The binder covered a surface of loops, strands and neighbouring helices on an NADPH-dependent FMN reductase from Rhodobacterales, where nonpolar side chains lay among polar and charged ones.

Target sequence: MLTLQIILGSIRQGRGGVSVARWFEEAARQDGRFNVEFVDLLELNLPMMDEPNHPRLAQYTHEHTRRFSELISRGDAYVFVSSEYNFGIPGALKNALDYLALEWAGKPMSVFSYGGISGAIRAAEDLRRTAVALNMVPLNHNIVAPLYTQQCDDEGRFSPNPVQADAAQDVLNALSEWGEMLRNRRQARH

Starting minibinder, 64 residues: MDEDDLEDDYDEGPIRIDRLFERAGDDAERKARVLRRFSHNPMLAQVVRVLAANDPEVARLLAE

Predicted starting complex, target first:
């Protein structure tokens, strides 16, 4: 069974992305094809990147880096839940991406972007470019939640519309297909 | 067509579509015109579809 990691990329107080991320987490668990792991960068509490060696060498000196490496290594596929600050991804998400290299490589990823009217699509495109640099395979199946607070109830729970529900299903289908192919490719390296 | 829909602001930044959409208020025909204007932008296509799905009258008008 493939492991899908849903990575919540914002750590600021009052972060709204928890609502969309938890909705997608439930959709992925109900789908049943994945071992789903919710990765909350706030809980991980990574310091600003502090490794002396280039990540491509995988020569980590800090226990927090080794724990993060083990966590990301378990993933076969990723969905990054991202907002947009100044046309880019949140600093905490960029920091997490910058920590590792080999752990990301050869794995598919999709983006669930959320925010105002644009739904953070510029940040999503920036993130896809970073994923290419890390040898991930960015899929052309993503979810967007523009004006997402209008889809939240008084308790902060997000409810998708049919377009978003269909997009989530398309993402899960693509991550299942590509995740399996790419995992087989990684395992066949002998 | 309202002149606000034709405003071209070089320094407007990322909020152009939401400003036009907010100015439309509850007017479904104005909302539909704004979304149709941006529906040809490949980067915004999914955004337009999601926004329309949140307003059935706008979705109907876009299908015309």
């Amino acid at each position: 069974m493939l492991t899908l990691q849903i990575i919540l990329g914002s750590i600021r107080q009052g972060r709204g992305g928890v609502s969309v991320a938890r909705w997608f987490e439930e959709a992925a668990r109900q789908d049943g094809r994945f071992n789903v792991e919710f990765v909350d960068l706030l809980e991980l509490n990574l310091p600003m990147m502090d490794e002396p060696n280039h990540p491509r060498l995988a020569q980590y000196t800090h226990e927090h880096t080794r724990r993060f490496s083990e966590l990301i290594s378990r993933g076969d596929a990723y969905v990054f839940v991202s907002s947009e600050y100044n046309f880019g991804i949140p600093g905490a998400l960029k920091n997490a991406l910058d920590y590792l290299a080999l752990e990301w490589a050869g794995k598919p990823m999709s983006v669930f972007s959320y925010g105002g009217i644009s739904g953070a699509i510029r940040a999503a495109e920036d993130l896809r470019r970073t994923a290419v640099a890390l040898n991930m395979v960015p899929l052309n199946h993503n979810i967007v939640a523009p004006l997402y607070t209008q889809q939240c109830d008084d308790e902060g729970r997000f409810s998708p519309n049919p377009v978003q529900a269909d997009a989530a299903q398309d993402v899960l289908n693509a991550l299942s297909e590509w995740g399996e192919m790419l995992r087989n490719r990684r395992q066949a390296r002998h | 067509m309202d002149e606000d829909d034709l405003e071209d602001d070089y320094d407007e930044g990322p909020i152009r579509i939401d400003r036009l959409f907010e100015r439309a208020g509850d007017d479904a025909e104005r909302k539909a015109r704004v979304l149709r204007r941006f529906s040809h932008n490949p980067m915004l296509a999914q955004v337009v579809r999601v926004l329309a799905a949140n307003d059935p009258e706008v979705a109907r008008l876009l299908a015309e």

Helix 2 of the binder lay against target Ile117 and Arg122. Binder helix 4 and the loop before it ran from target Ile121, past Val144 and Pro146, to Asn161 and Val163. All structures and outcomes here were computed, so statements about binding describe the quality of a modelled interface, untested by experiment.

## Design 1: positions 50 and 53

Changing binder valine 50 to glutamate and alanine 53 to glycine gave a design that ranked worse than the start. Val50 had rested against target Pro146, Val163 and Gln164, and Ala53 against Asn161 and Val163. The variant could not be placed reliably. A charge in a largely nonpolar site or a helix loosened by glycine could have been responsible.

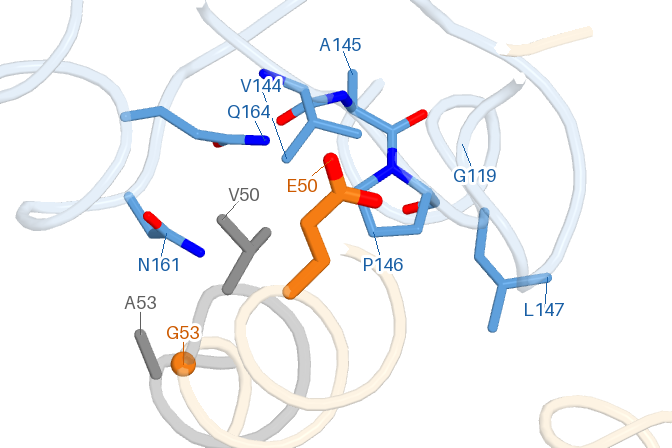
Valine 50 to glutamate and alanine 53 to glycine, laid onto the earlier pose, with old side chains gray, new ones orange and target residues, including Pro146 and Asn161, blue. Dashes in these pictures mark polar contacts in a single prediction; only those that persist from model to model count as bonds in the text.

## Design 2: position 21

Changing phenylalanine 21 to serine weakened predicted binding. The binder's ring had leaned on target Ile117, and no dependable arrangement emerged without it. Serine was probably too small and polar to cover that side chain.

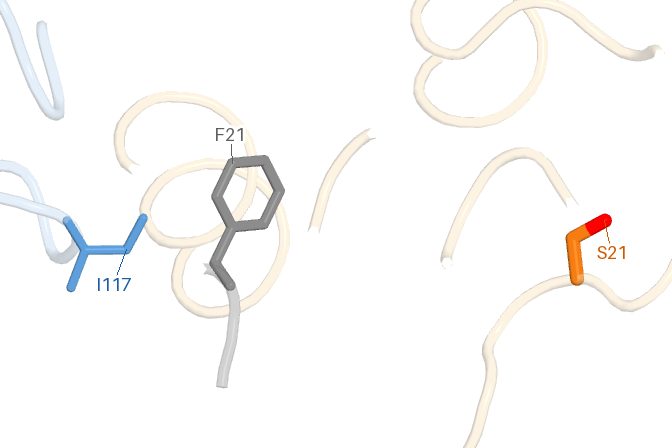
Phenylalanine 21 to serine, laid onto the earlier pose beside target Ile117.

## Design 3: position 17

With isoleucine 17 changed to phenylalanine, the design ranked far better and became the running best. Both side chains met target Ile117, but the binder shifted. Its Asp18 gained a hydrogen bond to target Ser118, while its Leu51 left Ile117 and its Ala53 left Val163. The broader ring may have seated helix 2 more favorably on this target loop.

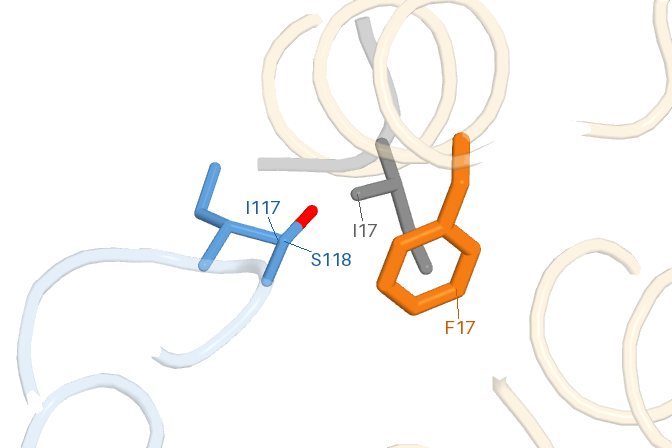
Isoleucine 17 to phenylalanine, with target Ile117 and Ser118.

## Design 4: positions 15 and 40

Isoleucine 15 to alanine and histidine 40 to lysine together strengthened predicted binding, and both were carried forward. Binder Ile15 had contacted target Phe87 and Arg122, whereas alanine only grazed Arg122. Neither residue at position 40 touched the target consistently, and binder Leu44 picked up a contact with target Ile121. These contacts did not clearly explain the gain, and neither change could be credited alone.

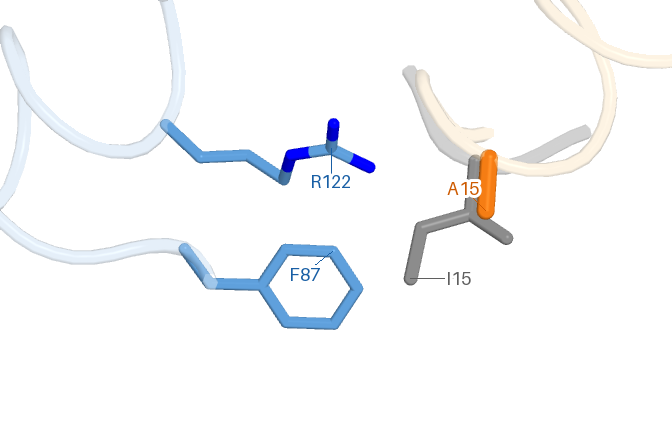
Isoleucine 15 to alanine, with target Phe87 and Arg122.

## Design 5: position 14

Proline 14 to aspartate was predicted to be damaging. The binder's proline had lain against target Ile121 and Arg122, its backbone hydrogen bonded to Ser118. Aspartate formed a salt bridge with Arg122 but gave up Ile121 and Ser118, and binder Asp18 lost its bond to the Ser118 backbone. The new charge pair apparently could not repay these losses.

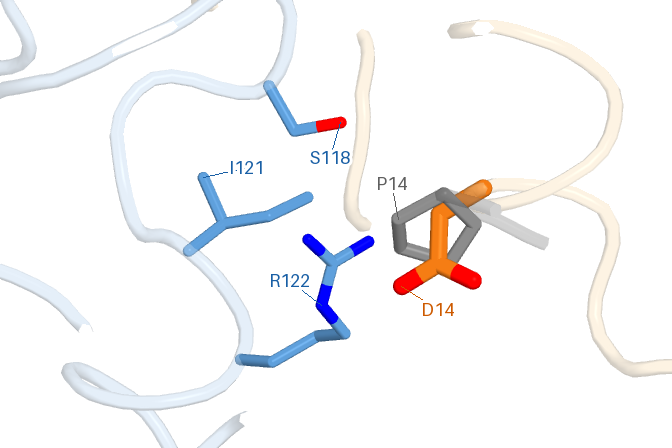
Proline 14 to aspartate, with target Ser118, Ile121 and Arg122.

## Design 6: positions 15 and 46

The combination of alanine 15 to proline and glutamine 46 to arginine ranked far worse. Binder Gln46 had hydrogen bonded to the backbone of target Asn142 and touched Val144. Arginine instead bonded to Asn140 and rested on Asn142. Elsewhere, binder Arg49 left target Val163 and binder Glu22 met Ile117. Pro15 hardly reached the target, but it may have distorted helix 2, so either change could have caused the decline.

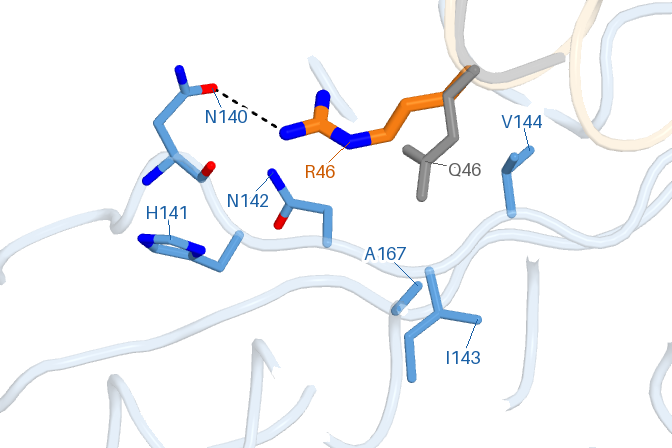
Glutamine 46 to arginine, with target residues including Asn140, Asn142 and Val144.

## Design 7: positions 22 and 49

After glutamate 22 was changed to proline and arginine 49 to leucine, predicted binding was far weaker. Binder Glu22 had only brushed target Ile117, Arg49 had lain on target Val163, and the variant's placement was uncertain. Proline lacks the backbone hydrogen that a helix uses for bonding, making it a plausible cause, although its effect was not isolated.

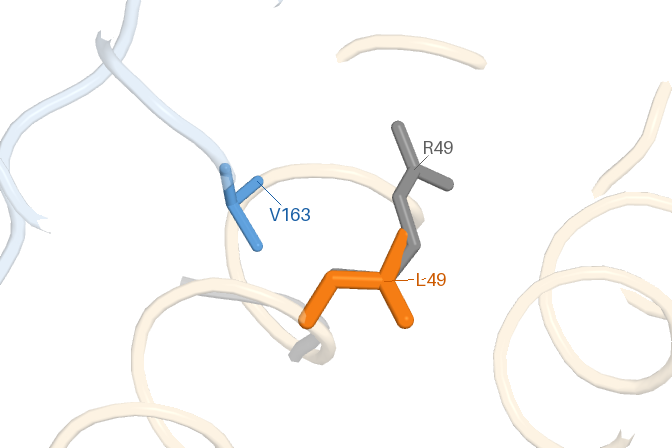
Arginine 49 to leucine, with target Val163.

## Design 8: position 22

Glutamate 22 to aspartate left the ranking about the same and was not retained. The shorter binder side chain settled against target Ile117, which glutamate had scarcely reached, but the added contact brought no evident benefit.

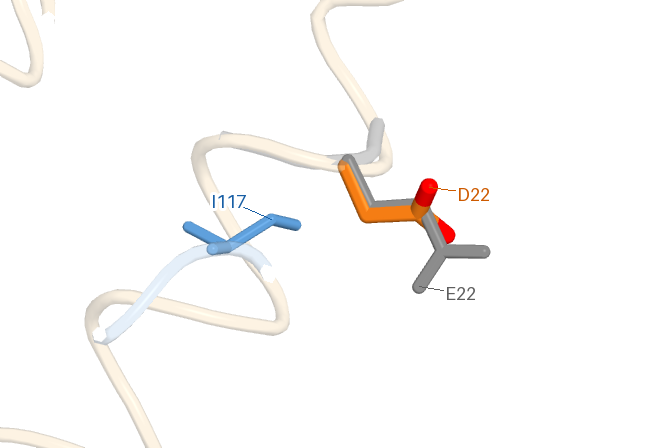
Glutamate 22 to aspartate, with target Ile117.

## Design 9: position 51

Leucine 51 to isoleucine was predicted to be tolerated, without displacing the running best. The binder's leucine had touched target Pro146 and Leu147, and isoleucine kept only Pro146. The Leu147 contact therefore seemed dispensable.

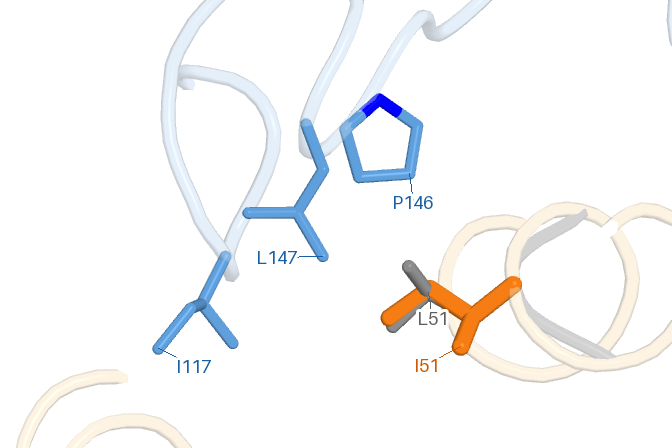
Leucine 51 to isoleucine, with target Ile117, Pro146 and Leu147.

## Design 10: position 44

The design changing leucine 44 to methionine ranked worse. Both binder residues rested on target Ile121, so the contacts did not explain the difference. The more flexible methionine may have been costlier to hold in place.

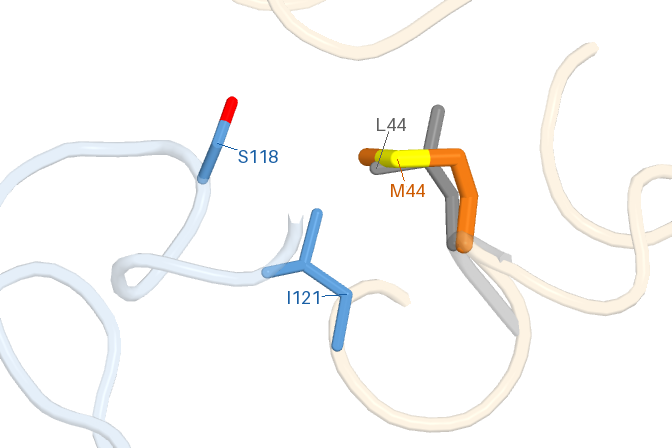
Leucine 44 to methionine, with target Ser118 and Ile121.

## Design 11: position 22

Changing glutamate 22 to leucine made little difference to predicted binding, and glutamate stayed. Leucine likewise only skimmed target Ile117, suggesting that this binder position lay too far toward the rim to profit from a nonpolar side chain.

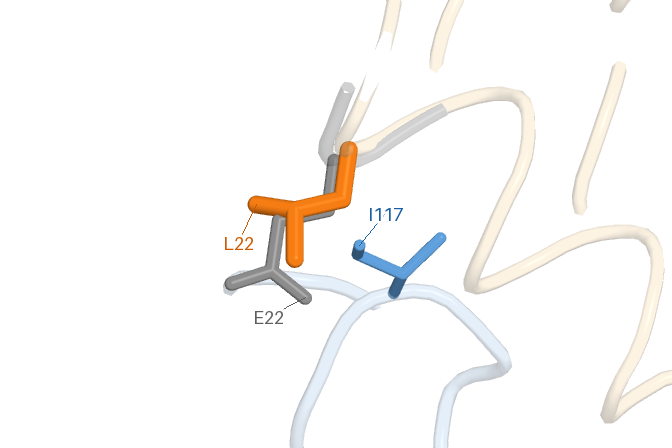
Glutamate 22 to leucine, with target Ile117.

## Design 12: position 50

Valine 50 to histidine was predicted to be severely damaging. The binder's valine had nestled among target Pro146, Val163 and Gln164, with a backbone hydrogen bond to Asn161. With histidine, no trustworthy pose was found. Its larger, polar ring probably did not fit that space.

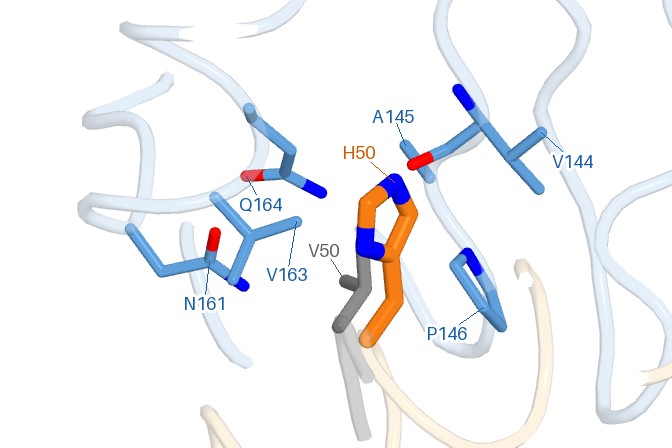
Valine 50 to histidine, with target residues including Pro146, Val163 and Gln164.

## Design 13: position 22

With glutamate 22 changed to alanine, the design ranked about level with the running best, which stood. Contact with target Ile117 remained marginal. Since most of the binder's side chain could be removed, its length and charge appeared to contribute little.

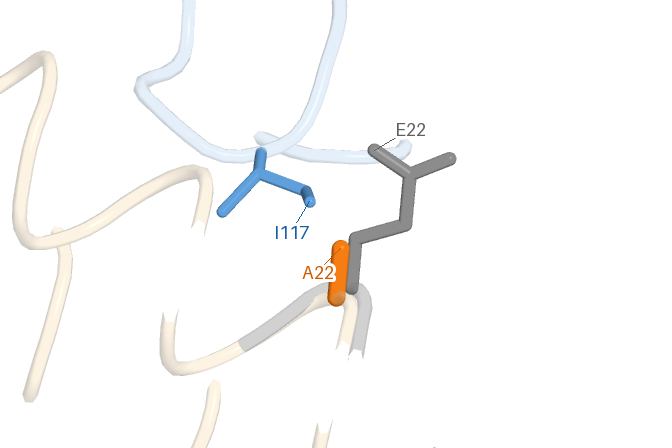
Glutamate 22 to alanine, with target Ile117.

## Design 14: position 17

Phenylalanine 17 to leucine was predicted to be tolerated, but was not carried forward. Leucine still covered target Ile117, although binder Asp18 lost touch with Ile117 and binder Leu44 with Ile121. An aromatic ring thus seemed unnecessary. The original isoleucine may have been limited by its branching close to the backbone, which both leucine and phenylalanine lack.

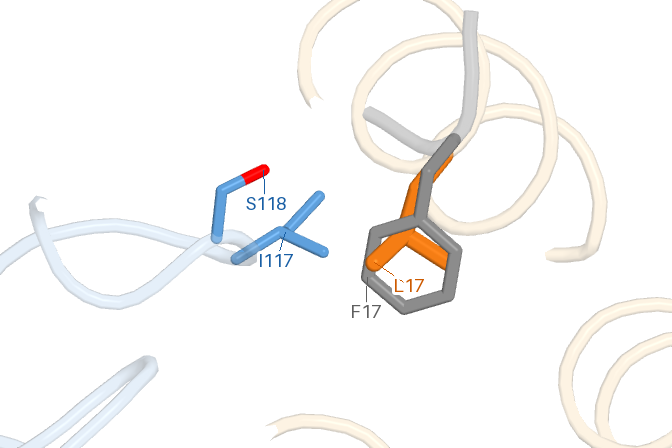
Phenylalanine 17 to leucine, with target Ile117 and Ser118.

## Design 15: position 18

Aspartate 18 to glutamate was predicted to be advantageous and entered the running best. Like aspartate, the binder's glutamate touched target Ile117, hydrogen bonded to Ser118 and formed a salt bridge with Arg122. It added packing against Ser118, but lost the bond to that residue's backbone and approached the like charge of target Glu84. The extra methylene may have given the retained interactions a more comfortable geometry.

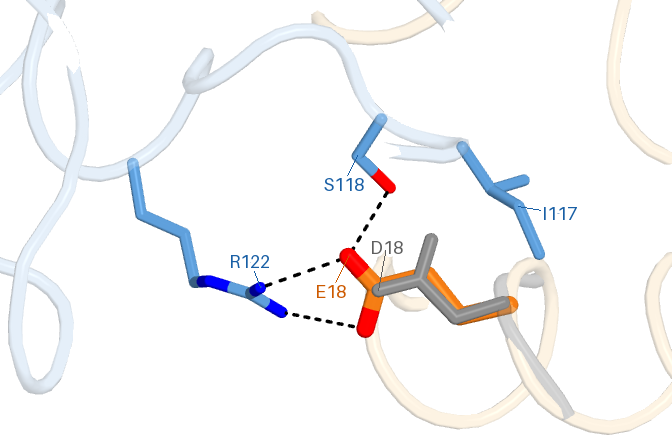
Aspartate 18 to glutamate, with target Ile117, Ser118 and Arg122.

## Design 16: positions 47 and 51

Valine 47 to threonine, paired with leucine 51 to phenylalanine, weakened predicted binding. Binder Thr47 kept target Ser118 and Pro146 and bonded to the Ser118 backbone, but lost Val144. Phe51 added target Ile117 to Pro146 and Leu147. Binder Glu22 also met Ile117, while binder Gln46 reached Ile143 and bonded to the Val144 backbone. Despite these additions, burying a hydroxyl or accommodating a larger ring may have been costly; the two effects could not be separated.

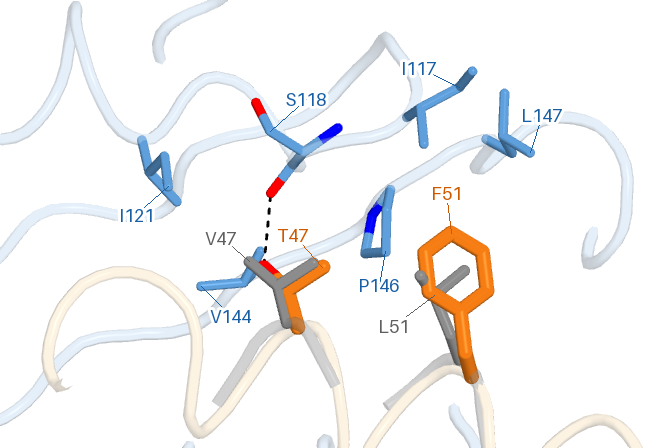
Valine 47 to threonine and leucine 51 to phenylalanine, with target residues including Ile117, Ser118, Val144 and Pro146.

## Design 17: position 14

Proline 14 to aspartate, now made alongside binder Glu18, ranked far worse. Aspartate again traded contact with target Ile121 for a salt bridge with Arg122. The repeated loss suggested that nonpolar packing mattered more here than charge pairing, though the contacts did not show why the penalty was larger this time.

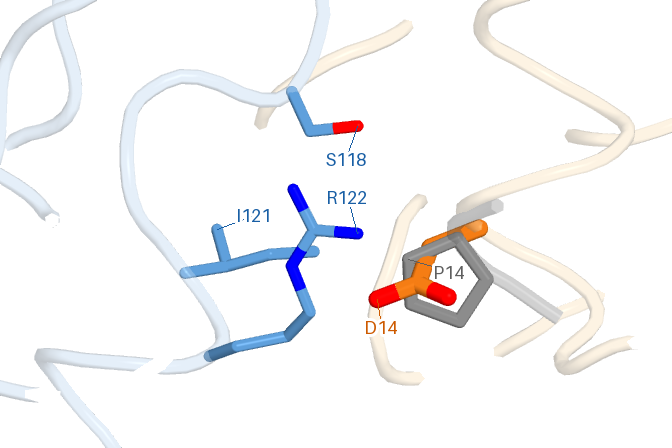
Proline 14 to aspartate, beside target Ser118, Ile121 and Arg122.

## Design 18: position 50

Changing valine 50 to glutamine made predicted binding far weaker. Glutamine kept the packing against target Pro146, Val163 and Gln164, reached Val144, and hydrogen bonded to Asn161 and Gln164, while binder Val47 gained target Ile121. The contacts alone did not account for the fall. Together with the histidine result, it suggested that this site suited a compact nonpolar residue over a larger polar one that had to shed water.

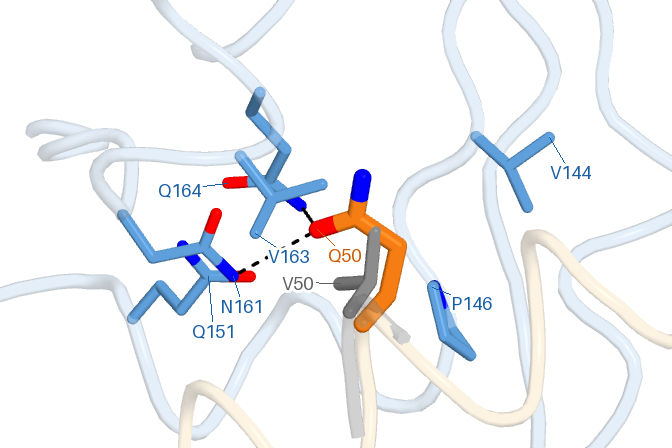
Valine 50 to glutamine, with target residues including Val144, Pro146, Asn161 and Gln164.

## What the predictions favored

The overall best was design 15, which ranked far better than the start and had a confidently predicted interface. It carried isoleucine 17 to phenylalanine, isoleucine 15 to alanine, histidine 40 to lysine and aspartate 18 to glutamate.

Final sequence: MDEDDLEDDYDEGPARFERLFERAGDDAERKARVLRRFSKNPMLAQVVRVLAANDPEVARLLAE

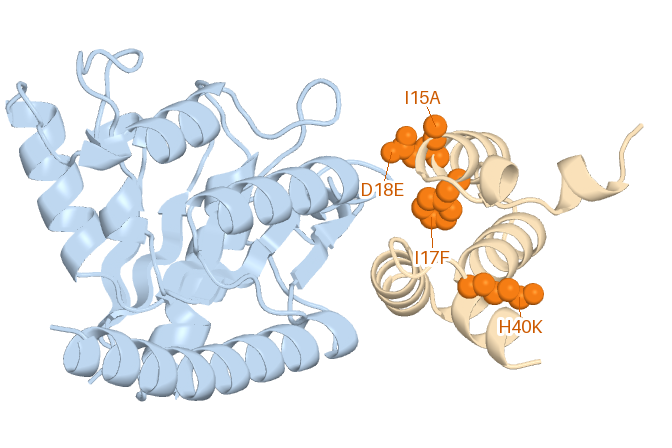
The final complex, with the target pale blue, the binder pale orange and side chains that differ from the start as orange spheres.

On binder helix 2, the predictions favored nonpolar cover for target Ile117, supplied by phenylalanine or leucine at position 17 and phenylalanine at 21. They preferred proline at 14, against target Ile121 and Arg122, and glutamate at 18, reaching Ser118 and Arg122. Position 22 accepted acidic and nonpolar residues alike.

On binder helix 4, they favored valine at 50 against target Pro146 and Val163, leucine or isoleucine at 51, and leucine over methionine at 44. Binder Val47 supplied further packing and Gln46 a hydrogen bond to the target backbone, though neither was changed alone. Binder Met43, on target Ile121, and Asn54, bonded to Gln151 and Asn161, went untested.

The predictions disfavored larger polar residues at binder position 50, aspartate at 14 and serine at 21, and less certainly new prolines within helix 2. An added hydrogen bond or salt bridge was generally a poor exchange for a nonpolar side chain that already fitted this surface.